Design review of a nanobody against a 4Fe-4S dicluster protein

The starting design was a 117-residue nanobody that sat across two short helical stretches and nearby loops of a 4Fe-4S dicluster domain-containing protein. All structures and binding outcomes here were computed predictions, and none was measured experimentally. Residues are numbered sequentially along each chain, not by an antibody scheme.

Target sequence: MTMQQGFYFDQTVCTRCCTCIVACKDWHDVPAGPASYLRIKTVEKGVYPEVSVHHMFLSCYHCAEPVCVAACPAEAITKRSTDGIVVVDRDACLGKDSCGGACLDLCPYDAPQFGAEPDAKMQKCDFCIDRLEENKNPICVDACPFYALDAGPVEELRTRHGGAREVEGFNPDKVDPSLVVKPRIDTRGLKVQKIVTAPRPTQ

Starting nanobody: QVQLQESGGGLVEAGGSLRLSCLGSGLFSEVHFVGWFRQAPGKEREFVASIVLILDKPNYADSVKGRFTISRDNAKNTVYLQMSSLKPEDTAVYYCAGALYGPRRVWGQGTQVTVSS

Modelled complex:
């Protein structure tokens, strides 16, 4: 039986401190530049004094129906059968200038990332496989000072945390992302004023 | 579910032109990406051109840039590969492939293009 790995994110405790982003870049040796495996999307709603703010953890969610796999002309992207982790073979990747980066274009969450170097190879969250092999959490989970993140088999996460598959500012799309979210306070009826994603996604 | 059918191949002299068609049937509305690939005898299949359908965004392998143009006709569920300035090294079986939602990819049966010198 496949044990699909996934993430839990608690919107009620995330402060947008970006500690998870820095930890992820450090763990994966991601150089300074446009590539970032994690991002925080912030939605501001309402006008003073009725204002709300909520944050959304953006990463690769190792989808059950990963369109990036089918779109890669080099077949460099695969979904592992044992844990459902979507991985890239960077040696097989043709490079963005050679293939145009359909994986990034088609991902609803901009999870595939490219550095600034010519013909950059695709990189993205790999669920910290090296840590998983040592029975450790992904570095982003361990780094969060507010305990906003959890990781593990997605069905166990749903049982443990409950939560929602869709929240404002996050569309599960047909790719079926392996993510469970505890939504922040209901803000229905408030008008979106500002949306910021930090760091900005690769284009 | 989704089927792809290539057509338009044939024999052409060097410097000539051909237009290949990739006709989709069935649940073609579920296809988000169409790619053209080619395989010469004794060689591995290689990428030629692609189009991300929702964005109408083409991409080309370096070997065909400036000579080949990919386009589509939504009303006919068809993606075209216009090939110009053909060279003998363009000789191959040309395949179209569609990327469906999820990991699924569908291939056509292929159409032969032969460029004589």
């Amino acid at each position: 039986m496949t044990m699909q790995q996934g993430f839990y994110f608690d919107q009620t405790v995330c402060t947008r401190c970006c500690t998870c982003i820095v930890a992820c870049k450090d763990w994966h040796d991601v150089p300074a530049g446009p590539a970032s495996y994690l991002r925080i999307k912030t939605v501001e709603k309402g006008v003073y004094p009725e204002v709300s703010v909520h944050h959304m953890f953006l990463s690769c969610y190792h989808c059950a129906e990963p369109v990036c796999v089918a779109a890669c002309p080099a077949e460099a992207i695969t979904k592992r059968s044992t844990d459902g982790i979507v991985v890239v073979d960077r040696d097989a990747c043709l490079g963005k200038d050679s293939c145009g980066g359909a994986c990034l274009d088609l991902c609803p969450y901009d999870a595939p990332q490219f550095g600034a170097e010519p013909d950059a190879k695709m990189q993205k969250c790999d669920f910290c496989i090296d840590r998983l092999e040592e029975n450790k959490n992904p570095i982003c989970v361990d780094a969060c000072p507010f305990y906003a993140l959890d990781a593990g088999p997605v069905e166990e996460l749903r049982t443990r945390h409950g939560g929602a598959r869709e929240v404002e500012g996050f569309n599960p799309d047909k790719v079926d992302p392996s993510l469970v979210v505890k939504p922040r306070i209901d803000t229905r009826g408030l008008k979106v004023q500002k949306i910021v994603t930090a760091p900005r996604p690769t284009q | 579910q989704v089927q792809l059918q290539e057509s338009g191949g044939g024999l052409v002299e060097a410097g000539g032109s051909l237009r290949l068609s990739c006709l989709g049937s069935g649940l073609f509305s579920e296809v988000h990406f169409v790619g053209w690939f080619r395989q010469a005898p004794g060689k591995e299949r290689e990428f030629v051109a692609s189009i991300v359908l929702i964005l109408d965004k083409p991409n080309y392998a370096d070997s065909v840039k400036g000579r080949f143009t990919i386009s589509r006709d939504n009303a006919k569920n068809t993606v075209y590969l216009q090939m110009s300035s053909l060279k003998p090294e363009d000789t191959a079986v040309y395949y179209c492939a569609g990327a469906l939602y999820g990991p699924r990819r569908v291939w056509g049966q292929g159409t032969q293009v032969t460029v004589s010198s």

In CDR1, Phe33 rested against the target's Ala71 and Ala102, while framework residues Phe37 and Phe47 covered its Pro73. CDR2 ran along the target from Cys99 to Leu106, with the nanobody's Lys57 forming a salt bridge to Asp105. CDR3 met the target's Glu65, Val69, Ala70 and Cys72, and reached its loop from Asp173 to Val175.

The first variant, with leucine in place of both Phe33 in CDR1 and Arg105 in CDR3, scored far below the start. Phe33 had covered two target alanines, and Arg105 had hydrogen-bonded to the backbone of the target's Ala70 and Cys72, which a leucine side chain cannot do. The variant could not be placed reliably, and either replacement could have been responsible.

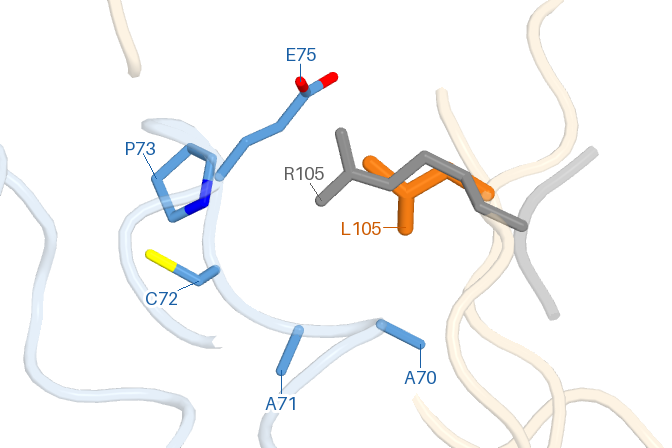
Leucine (orange) in place of Arg105 (gray), with target residues Ala70 to Pro73 and Glu75 in blue. Dashes in these pictures mark polar contacts in a single prediction; the text goes by what most predictions agree on, which may be fewer bonds.

Aspartate in place of Glu30 in CDR1, with isoleucine in place of Val52 in CDR2, reduced predicted binding. Glu30 had only grazed the target's Lys174, whereas Val52 lay against its Ala102 and Leu106. The larger isoleucine may have crowded that spot, but the modelled arrangement was too uncertain to tell.

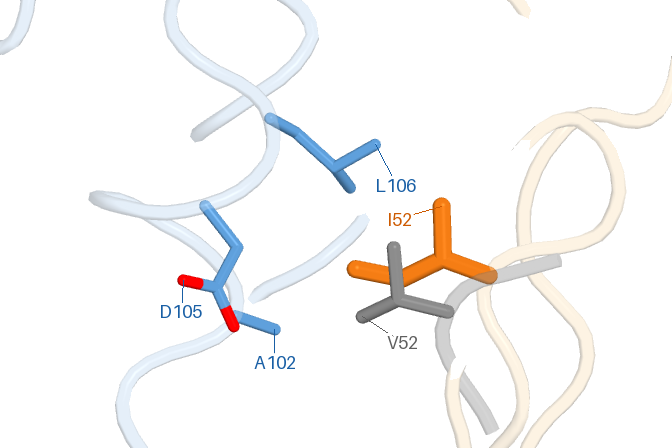
Isoleucine in place of Val52, beside the target's Ala102, Asp105 and Leu106.

With leucine in place of Gly102 and methionine in place of Arg105, both in CDR3, predicted binding fell sharply. No dependable binding position emerged. Gly102 had made a backbone hydrogen bond with the target's Glu65, a close approach that a bulky side chain might hinder, and methionine could not supply arginine's hydrogen bonds.

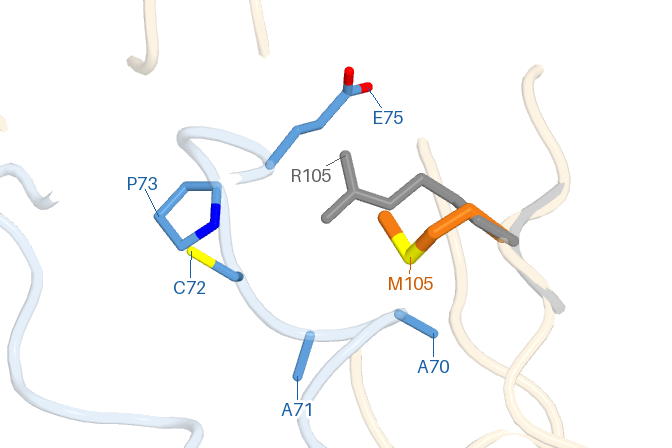
Methionine in place of Arg105, overlaid on the earlier design's pose near the target's Ala70, Cys72 and Glu75.

A variant carrying tyrosine in place of Phe33 and threonine in place of Val52 scored below the starting design. Both original side chains had touched the target's Ala102, and each replacement added a hydroxyl to this nonpolar patch. Burying a hydroxyl without a partner is costly, though the placement was too doubtful to confirm that explanation.

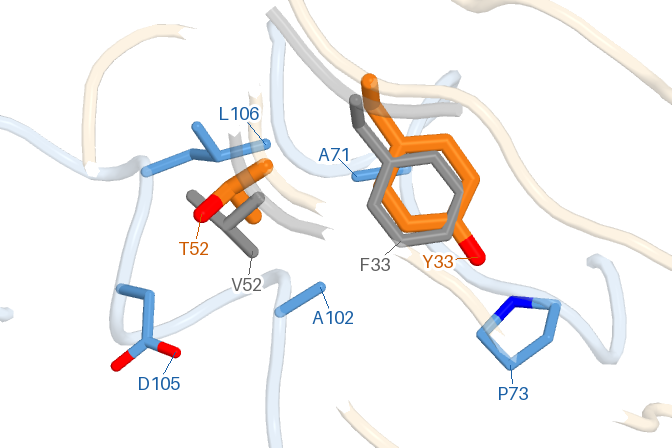
Tyrosine in place of Phe33 and threonine in place of Val52, near the target's Ala71, Ala102 and Leu106.

Isoleucine in place of Val31 in CDR1 left predicted binding about unchanged. Neither side chain kept a steady contact with the target, so the extra carbon apparently had little to act on.

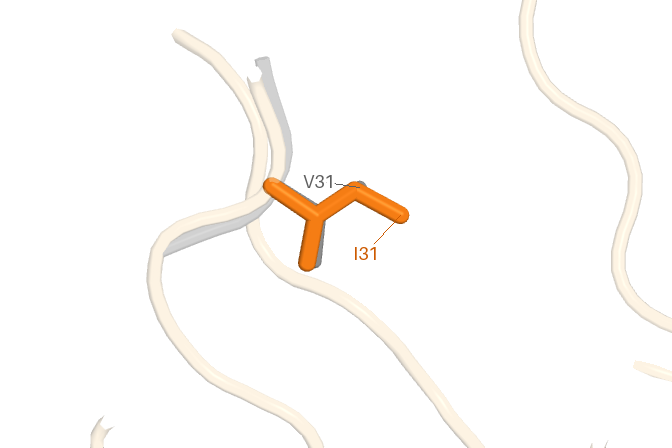
Isoleucine in place of Val31, with no target residue close enough to draw.

Aspartate in place of Glu30, now with phenylalanine in place of Tyr101 in CDR3, scored about level with the start. Asp30 made no steady contact. Phe101 stayed against the target's Lys174 but lacked tyrosine's hydrogen bond to Asp173 and its contact with Val175, while the nanobody's Phe47 picked up the target's Leu94. The hydrogen bond therefore seemed dispensable, and the tolerance of Asp30 made Ile52 the likelier cause of the earlier drop. The start remained the best design so far.

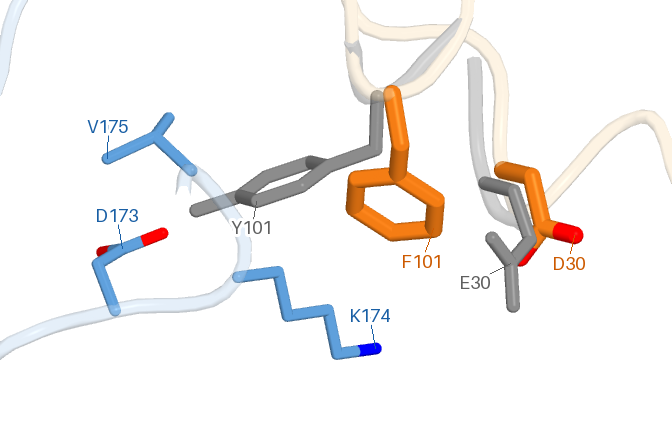
Phenylalanine in place of Tyr101 and aspartate in place of Glu30, with the target's Asp173, Lys174 and Val175.

Predicted binding was greatly reduced by alanine in place of Phe33 together with serine in place of Ala99 in CDR3. The original residues had covered the target's Ala70, Ala71 and Ala102. Removing a ring and adding a hydroxyl plausibly spoiled that nonpolar fit, although no trustworthy complex was obtained.

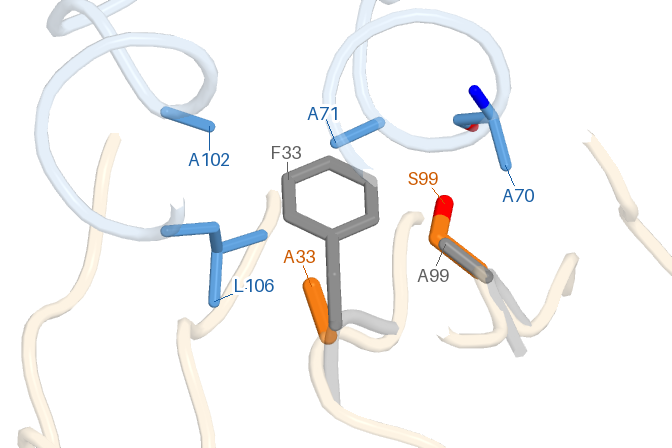
Alanine in place of Phe33 and serine in place of Ala99, overlaid on the earlier design's pose by the target's Ala70, Ala71 and Ala102.

Glutamine in place of Lys57 in CDR2 scored far below the start. Lysine had lain against the target's Asp105 and paired with its charge, something neutral glutamine cannot do. This lone replacement left the nanobody without a well-defined position, suggesting that the salt bridge was an important anchor.

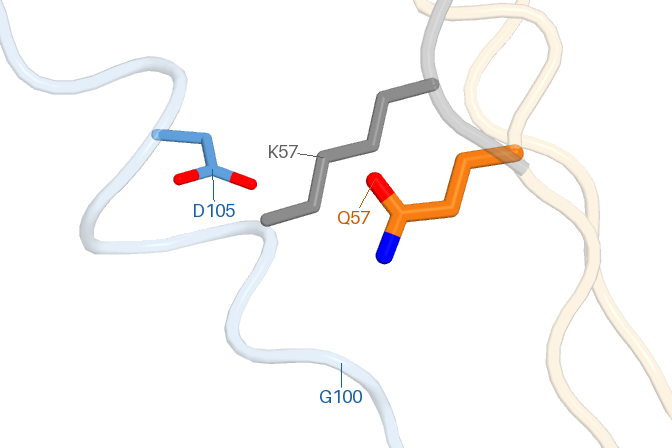
Glutamine in place of Lys57, near the target's Gly100 and Asp105.

Threonine in place of Ile54 in CDR2 and glutamate in place of Arg104 in CDR3 together improved predicted binding. Thr54 brushed the target's Leu106, where isoleucine had made no steady contact, and Glu104 touched its Ala70 as lightly as arginine had. These marginal contacts did not explain the gain. Both replacements were carried forward in the new best design so far.

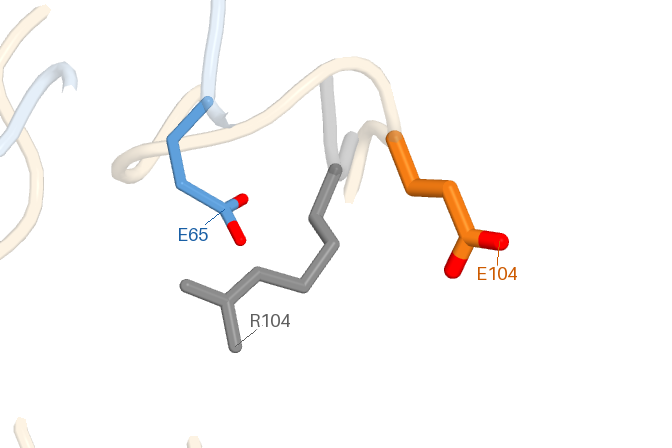
Glutamate in place of Arg104, with the target's Glu65.

Glutamate in place of Pro103 in CDR3 scored above that design. Proline had sat against the target's Pro66 and Val69; glutamate kept Val69 and reached Lys79, where opposite charges may have helped, although no salt bridge was seen. The nanobody's His32 and Tyr101 also gained the target's Val67, and Gly102 formed a backbone hydrogen bond with Pro66, while Val52 lost touch with Asp105. Removing the rigid proline may have let the loop settle differently. Glu103 was kept.

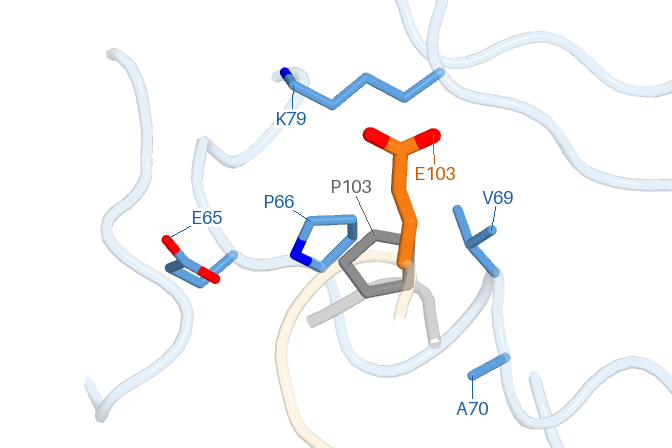
Glutamate in place of Pro103, among the target's Glu65, Pro66, Val69 and Lys79.

Serine in place of Asn59 in CDR2, combined with glutamine in place of Arg105, scored far below the best design so far. By now Asn59 hydrogen-bonded to the backbone of the target's Cys99, and Arg105 had added a salt bridge with Glu75 to its backbone bonds. The shorter replacements may not have reached these partners, but the variant's position could not be established.

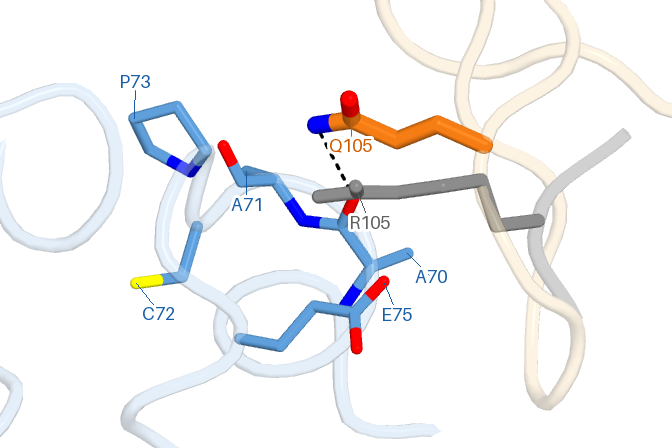
Glutamine in place of Arg105, near the target's Ala70, Cys72 and Glu75.

Arginine in place of Tyr101 brought a large reduction in predicted binding. Tyrosine had lain against the target's Val67, Lys174 and Val175, whereas arginine met only Glu65. The nanobody's Gly102 lost its backbone bond to the target's Pro66, though Glu103 gained contact there. Since phenylalanine had been tolerated earlier, this position appeared to prefer an aromatic ring to a flexible, positively charged chain.

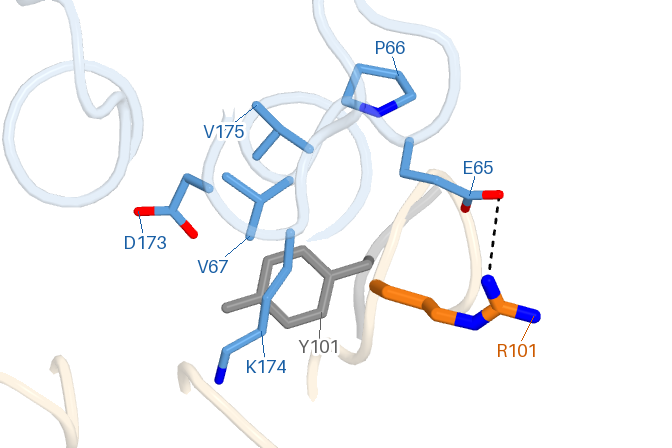
Arginine in place of Tyr101, with the target's Glu65 to Val67 and Asp173 to Val175.

With phenylalanine in place of Leu55 in CDR2 and serine in place of Gly102, the variant scored well below the best design so far. Phe55 only skimmed the target's Asp105, against which leucine had rested. Ser102 lacked glycine's backbone bond to the target's Pro66 and made just a faint contact with Glu65. Both sites loosened, so the loss could not be assigned to one.

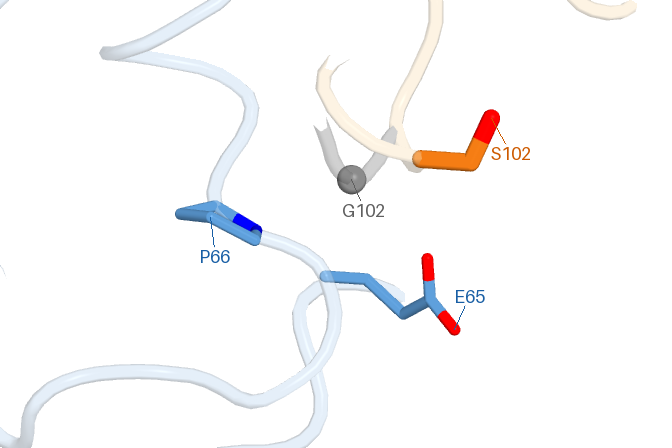
Serine in place of Gly102, beside the target's Glu65 and Pro66.

Valine in place of His32 and tryptophan in place of Phe33, neighbors in CDR1, improved predicted binding. Val32 kept histidine's contact with the target's Leu106 but gave up Val67, including a hydrogen bond to its backbone. Trp33 held the target's Ala71 and exchanged Ala102 for Pro73. Elsewhere, Glu103 gained the target's Pro66 as Gly102 lost its bond there, and Arg105 no longer lay against Ala70. A broad indole against proline might have outweighed these losses, but neither replacement was tested alone. Both entered the best design so far.

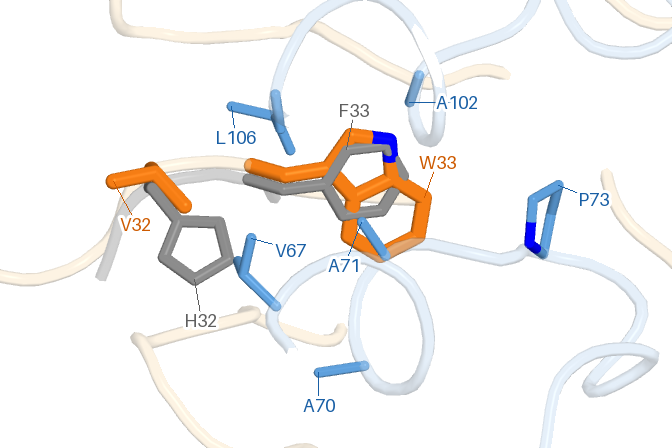
Valine in place of His32 and tryptophan in place of Phe33, near the target's Val67, Ala71, Pro73 and Leu106.

Glycine in place of Ala99 strongly reduced predicted binding. Alanine had fitted against the target's Ala70 and Ala71, and without its methyl group no credible complex was modelled. Glycine probably left a gap, made the base of CDR3 more flexible, or both.

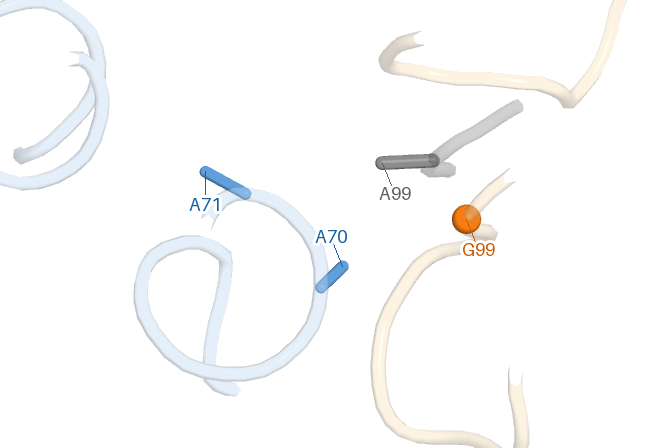
Glycine in place of Ala99, by the target's Ala70 and Ala71.

The best design overall carried Val32, Trp33, Thr54, Glu103 and Glu104. It scored far above the start, and its interface was predicted with confidence.

Final nanobody: QVQLQESGGGLVEAGGSLRLSCLGSGLFSEVVWVGWFRQAPGKEREFVASIVLTLDKPNYADSVKGRFTISRDNAKNTVYLQMSSLKPEDTAVYYCAGALYGEERVWGQGTQVTVSS

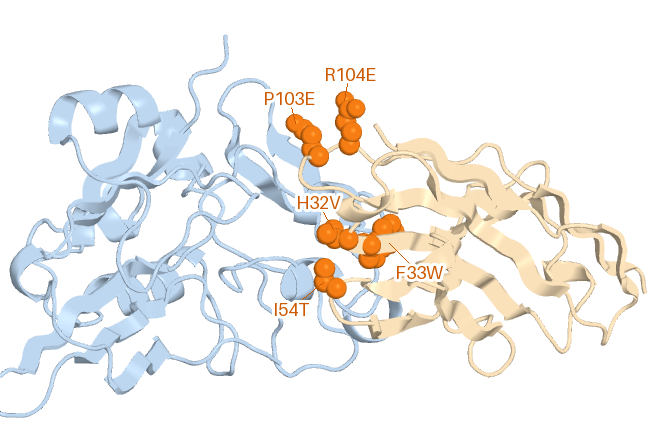
The final complex, with the target pale blue, the nanobody pale orange and the side chains that differ from the start as orange spheres.

The predictions favor a binder that covers the target's Ala70, Ala71, Pro73, Ala102 and Leu106 with closely fitted, largely nonpolar side chains: Val32, Trp33, Phe37, Phe47, Val52 and Ala99. Around that patch, single replacements supported lysine at binder position 57 for the target's Asp105, alanine at 99, an aromatic ring at 101 near the target's Val67 and Lys174, and glutamate at 103 toward its Lys79.

The predictions also favor keeping the binder's Asn59 and Arg105, which hydrogen-bonded to the target backbone, along with Leu55 and Gly102, although these were only ever replaced in pairs. Thr54 and Glu104 are best kept together, while positions 30 and 31 tolerated the conservative changes tried. The clearest things to avoid are neutralizing Lys57, trimming Ala99 to glycine and putting arginine at 101. With less certainty, the same goes for altering Val52 or putting leucine, alanine or tyrosine at 33.